Designing a minibinder against a Corynebacterium HNH endonuclease family protein

A tryptophan stands out at this site on an HNH endonuclease family protein from Corynebacterium, with helical surface and a stretch of loop nearby. The binder is an 82-residue miniprotein. All structures and binding effects here are computed, and none is measured in the laboratory.

Target sequence: MRVVPERVTVLGYDRARFGGWARVGACTAREAVLAEWFGDGAPAPECGGRGVIADPYTGDDLGPEGADVDHVYPLAAAWDFGAHAWDARRRREFANDVALNLVPVASAVNREKSDLTPAEWLPAPRGLRCGYSVRYLRVAVEWELPVSVADWEAMAEACGVRTRSG

Starting binder: MKLEDLEKHKPEIEAIKKKYPGIKDVKVYLSFLYKIFEDGFEESIDKLISLVENHKKNSDPEEKEALEELLFLFEDIKKDSQ

Computed backbone of the complex, before any changes:
């Protein structure tokens, strides 16, 4: 895992540089995420999902109609940490990482999180923080993206790993 | 036990990483291990062991195998730190 001193803003970020939702078979990546989370682990015959899950950021009930699909490791953060140097195809693949980087969440908490990283934002319920942190780190490892020192410390603390700041 | 003492286990650490290159959790949990020893909080290894045990309960068979090998390593390191 790479750890860097801080996040440094890189000029030229635009969400459009990561493209839109890609196709995953007959569905979009957004629909595939919904099918995965709301389908009890089995693919639905149609795109999307049914029922209710626990929102991974709030713990509240969430239906597929009320869900945004969030990038756990935000696009703007990825741009600043190195995705600015990727070709457009790799950026689009990152933005459509159904397996790791995409989760369904309520629109309100998605807007609150925005492009903030773990030192700036973690799920408000303390019991959800470690699961979020492990997923964030899995994305960082998968895509060879670093995290800042502050983000690393916050995620380690969220998982009960004692830190110098604690 | 200090970060230097963790070097005694480096061959086993590298062997697990090589055996399970597709299991991203291996690198994540090893990073937590190194942080514990780098920061001097070796007693936190019990919390790391508990975290891995909880994750294993809900993992697929290949992930479960990798996490079991991590647990064995972490228990050995804990034993050496006592």

The tryptophan is the target's W152, and the loop runs from G160 through R164. The binder meets them with its second and third helices and the loop between. Mutations are always in the binder, and each trial modifies the baseline, the best design so far.

Trial 1 combines V28L, E38K, D39E and E43N. V28 rests on the target's L137 and R138, E38 and D39 engage its R164, and E43 grazes its R162. The predicted effect is strongly negative, and no reliable complex emerges. Losing two acids beside these arginines could hurt, as could a larger residue at 28.

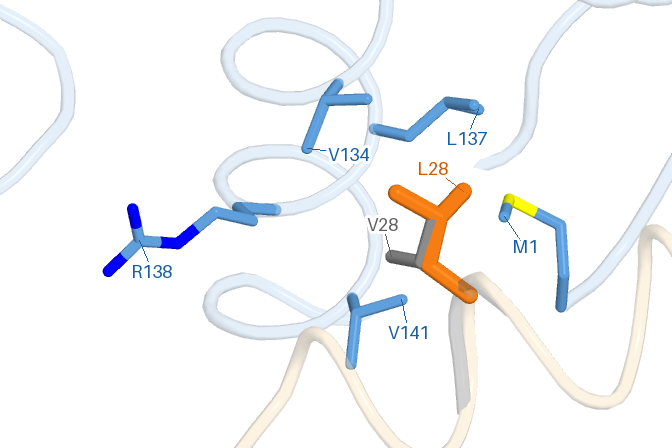
V28L overlaid on the earlier pose, with the old side chain gray, the new one orange and target residues, including L137 and R138, blue. Only one of the repeated predictions is pictured each time, with dashes for its possible hydrogen bonds; the text counts only contacts that most of the models share.

Trial 2 makes K47N in the third helix, where the lysine lies against the target's G160. This design is predicted to bind far better. Asparagine keeps the contact and adds a hydrogen bond to the G160 backbone. Glycine leaves its backbone accessible, which probably suits a short amide. K47N joins the baseline.

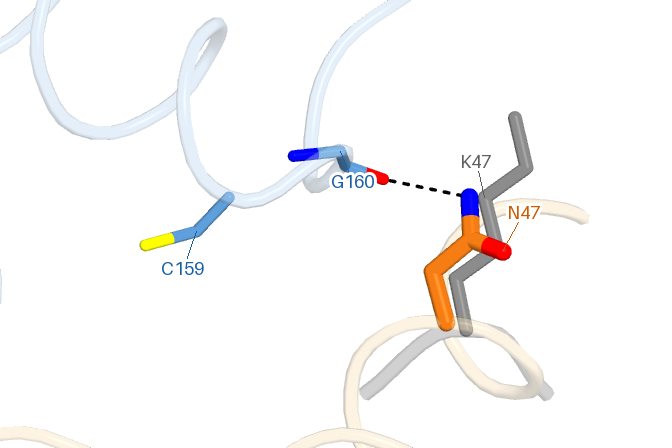
K47N beside the target's C159 and G160.

Trial 3 brings K27H, Y29F, F32H and F41W. On the target, K27 touches V141, Y29 brushes V134, F32 covers L137, W152, A156, C159 and V161, and F41 meets R162 and T163. The set is predicted to be very damaging, leaving the binder's placement uncertain. A polar histidine in that hydrophobic patch is one plausible cause.

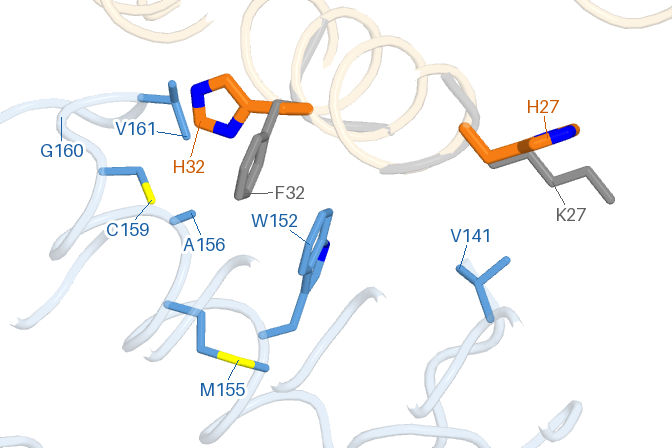
F32H and K27H overlaid on the earlier pose, near the target's V141, W152 and V161.

Trial 4 tries S31F, F32G, K35I and I36L. S31, F32 and K35 all touch the target's W152, S31 also hydrogen-bonds to its M1 backbone, K35 pairs with its E153, and I36 contacts its V161. Predicted binding is much worse, with no dependable structure. Glycine would leave the hydrophobic patch uncovered and might weaken the helix, though its share of the loss is unknown.

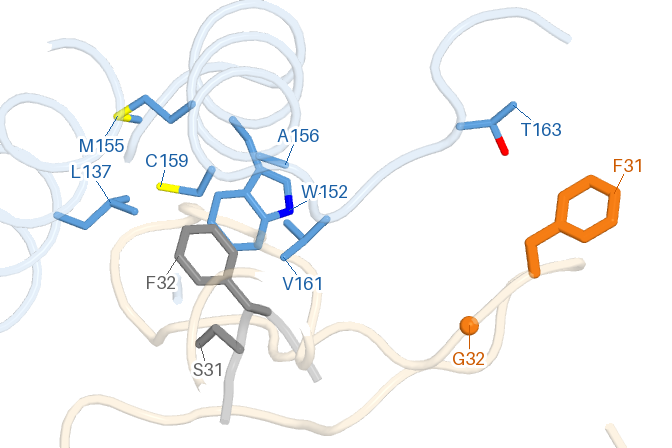
F32G and S31F overlaid on the earlier pose, around the target's L137, W152 and V161.

Trial 5 pairs F41M with L48D. F41 lies along the target's R162 and T163, while L48 has no persistent partner there. The predicted effect is sharply negative, and the binder finds no clear position. Losing the ring may matter, or aspartate may disturb the binder's own helix packing.

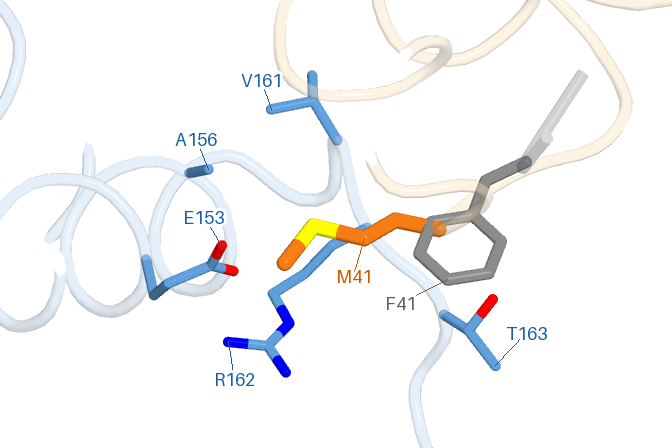
F41M overlaid on the earlier pose, by the target's R162 and T163.

Trial 6 makes D25E, Y29W, I36V and F41M. D25 forms a salt bridge with the target's R138, Y29 skims V134, I36 meets V161, and F41 meets R162 and T163. The variant is predicted to bind far worse. The salt bridge survives, W29 leans on V134 and M41 keeps the old partners, but V36 hardly reaches V161 and N47 loses its packing against G160. A looser hold on the target's loop may be responsible.

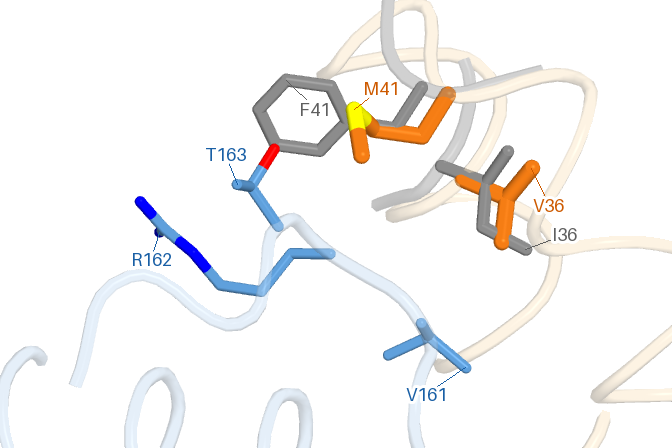
F41M and I36V against the target's V161, R162 and T163.

Trial 7 changes only L48F, at a position without lasting target contact. It is predicted to be highly damaging, and no trustworthy complex results. The contacts do not explain this, though a ring might crowd the binder's helices in this design.

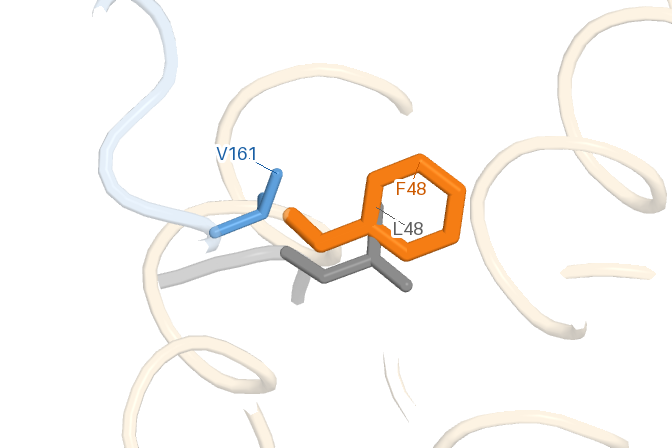
L48F near the target's V161.

Trial 8 combines K24I and F32M. K24 touches the target's V141 and forms a salt bridge with E142, and F32 spans the hydrophobic patch beside W152. The pair is predicted to be advantageous. I24 lies against R138, V141 and E142, while M32 retains L137 and W152. The binder's V28 gains V141, and its K35 gains V3 but loses the salt bridge to E153. Nonpolar packing seems to outweigh the lost charge pairs, although neither mutation is isolated. Both are carried forward.

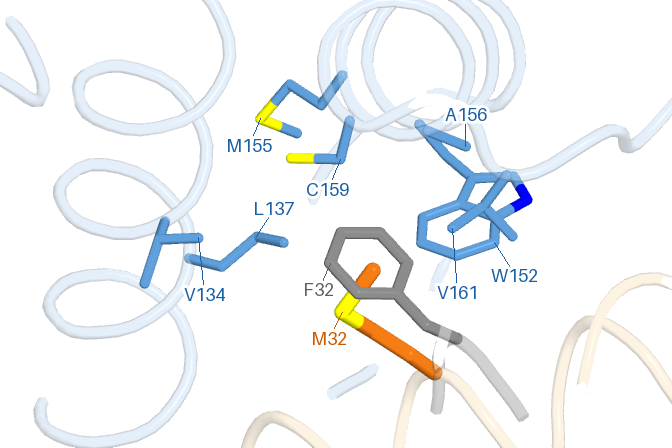
F32M among the target's L137, W152, C159 and V161.

Trial 9 introduces I24V and D39V. I24 covers the target's R138, V141 and E142, and D39 now only grazes W152. The predicted effect is strongly negative. V24 keeps the same partners, and V39 just reaches R162 and T163. Elsewhere the binder's S31 lets go of M1, and its M32 trades L137 for C159. The helix may have shifted, with valine perhaps a poor substitute for a polar group near the arginine-bearing loop.

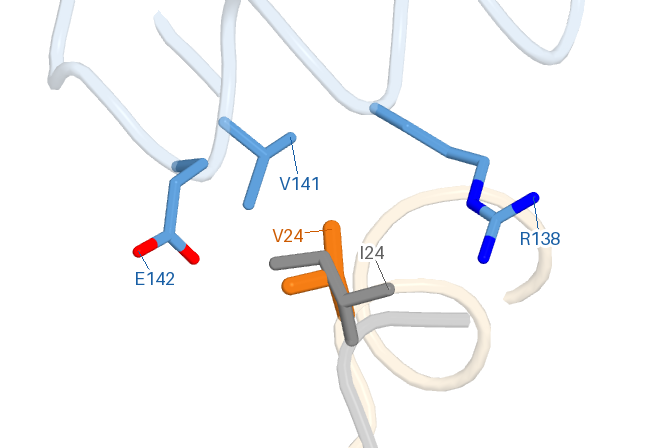
I24V against the target's R138, V141 and E142.

Trial 10 makes I24L and I36K. I24 sits by the target's V141, and I36 lightly touches W152 and V161. Binding is predicted to be far worse, with no settled arrangement. A charge beside those nonpolar residues is a likely problem, but leucine's different branching could contribute.

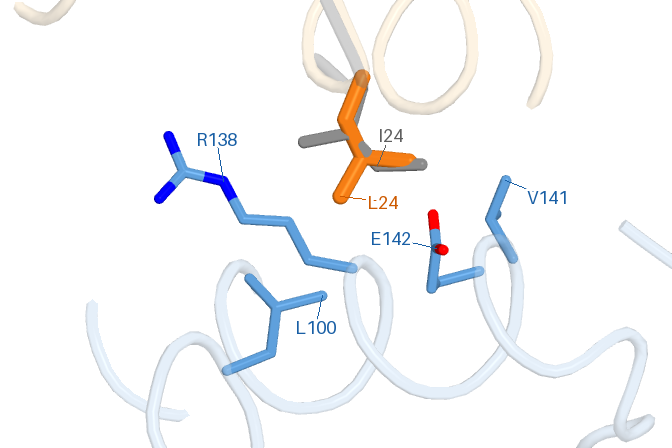
I24L near the target's L100, R138, V141 and E142.

Trial 11 tries V28I, F41V, N47Q and L51Y. On the target, V28 contacts L137, R138 and V141, F41 follows R162 through R164, N47 bonds to G160, and L51 touches C159. Together they are predicted to be severely damaging, and the docking becomes unreliable. Three side chains grow where space may be tight, and the fourth loses its ring, so no single cause stands out.

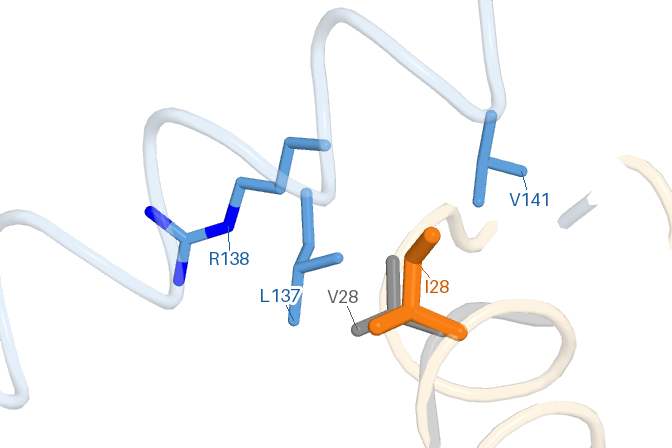
V28I overlaid on the earlier pose, facing the target's L137, R138 and V141.

Trial 12 brings S31V, I36M, F41Y and H55E. S31 bonds to the target's M1 backbone, I36 brushes W152 and V161, F41 lies along R162 through R164, and H55 grazes R138. This design is predicted to bind better. V31 touches M1 without the hydrogen bond, M36 settles against V161, Y41 keeps R162 and T163, and E55 forms a salt bridge with R138. The binder's M32 also reaches C159 and V161, and its D39 hydrogen-bonds to W152. Fuller hydrophobic coverage and the new charge pair probably both help. All four enter the baseline.

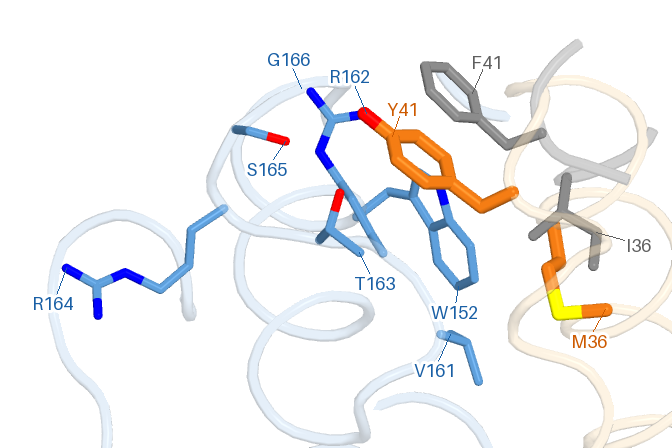
F41Y and I36M beside the target's W152, V161, R162 and T163.

Trial 13 combines M36I, D39E, L51I and N58D. M36 touches the target's V161, D39 bonds to W152, L51 meets C130 and C159, and N58 has no regular contact. The mutations are predicted to be tolerated, and the baseline stays. Both isoleucines keep the old partners, and E39 adds a salt bridge to R162 and a backbone hydrogen bond to R164. The binder's M32 and L48 lose V161, however, which may cancel those gains.

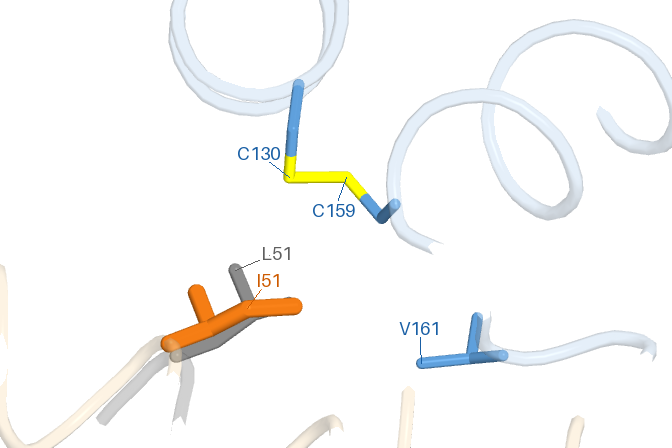
L51I beside the target's C130, C159 and V161.

Trial 14 pairs Y41G with L51I. Y41 rests on the target's R162 and T163, and L51 on C130 and C159. The predicted effect is negative. I51 holds its contacts, but G41 has no stable ones, and the bond from the binder's D39 to W152 disappears. Since L51I was part of a tolerated set, the missing ring is the likelier cause.

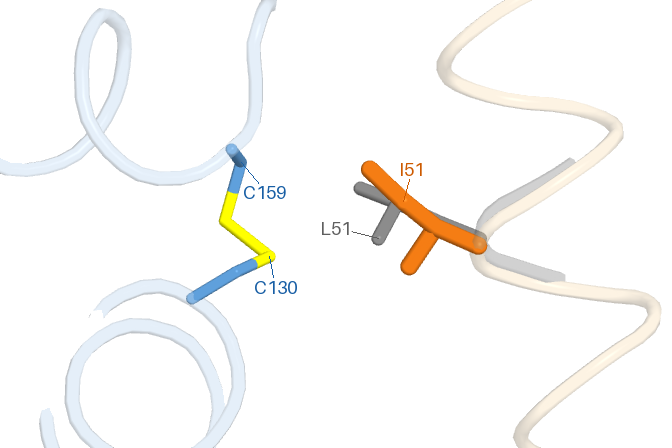
L51I against the target's C130 and C159.

Trial 15 makes V31S, K35I, D39N and L48F. On the target, V31 touches M1, K35 touches V3 and W152, D39 bonds to W152, and L48 now reaches V161. Predicted binding is essentially unchanged, so none is kept. S31 regains the M1 backbone bond, I35 and F48 keep their predecessors' partners, and N39 makes a backbone hydrogen bond to R164, while the binder's M32 loses C159 and V161. L48F was predicted to be very damaging alone in trial 7, so its effect apparently depends on the surrounding residues.

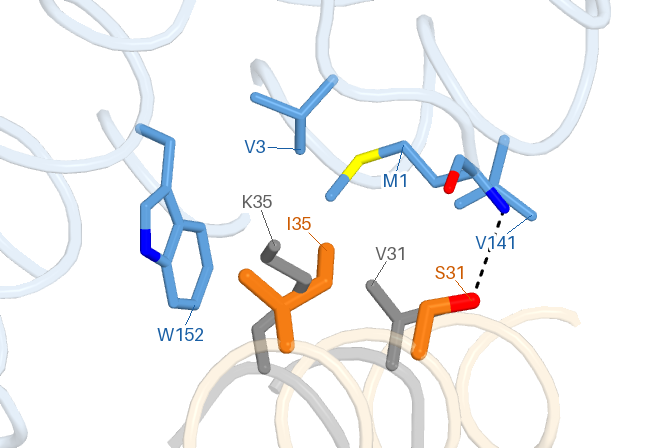
K35I and V31S near the target's M1, V3 and W152.

Trial 16 makes M32R, replacing the methionine that contacts the target's L137, W152, C159 and V161. It is predicted to bind far worse, and no convincing complex forms. Arginine presumably cannot bury its charge among these side chains, which fits the losses in the sets containing histidine or glycine here.

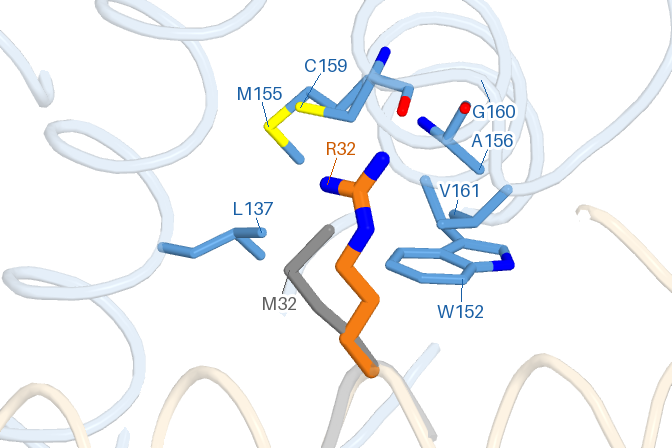
M32R overlaid on the earlier pose, amid the target's L137, W152, C159 and V161.

Trial 17 makes S44K in the binder's loop, where serine touches the target's V161. The predicted effect is neutral, and the baseline stands. Lysine keeps that contact, probably through its aliphatic stem, while the binder's D39 gains a salt bridge to R162 and its M32 loses V161.

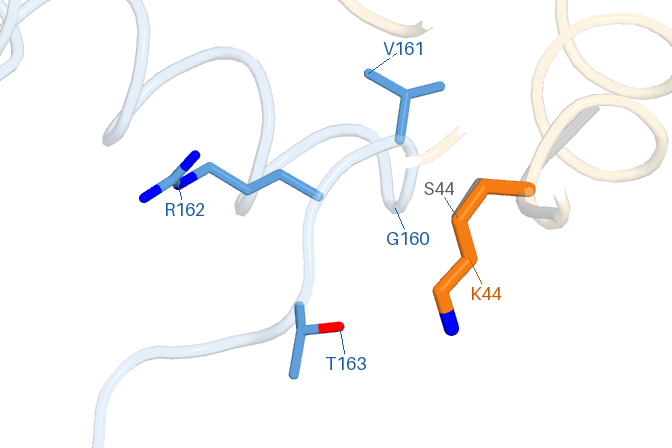
S44K beside the target's V161 and R162.

The best design is that of trial 12, carrying K24I, S31V, F32M, I36M, F41Y, K47N and H55E. It is predicted to bind far better than the start, with a confidently modelled interface.

Final binder: MKLEDLEKHKPEIEAIKKKYPGIIDVKVYLVMLYKMFEDGYEESIDNLISLVENEKKNSDPEEKEALEELLFLFEDIKKDSQ

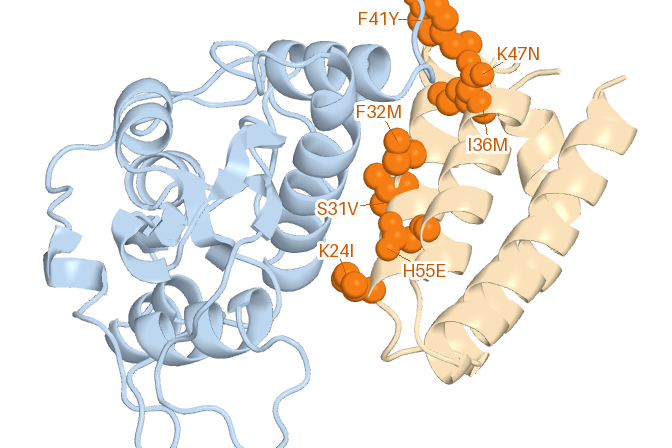
The final complex, with the target pale blue, the binder pale orange and side chains that differ from the start as orange spheres.

The predictions favor a hydrophobic center with polar contacts around it. Binder position 32 needs a sizable nonpolar side chain, such as methionine, against the target's L137, W152, C159 and V161. Around it, they favor I24 and V28 by the target's V141, methionine or isoleucine at 36 by V161, and leucine or isoleucine at 51 by C130 and C159. At the edges, they favor asparagine at 47 for the G160 backbone, phenylalanine or tyrosine at 41 along R162 and T163, a polar residue at 39, and acids at 25 and 55 facing R138. Only the preferences at 32 and 47 have support from single mutations. The predictions argue against charge at 32 and, less directly, against charge at 36 or losing the ring at 41. Extra salt bridges to R162 bring no predicted gain in the variants where the hold on V161 loosens.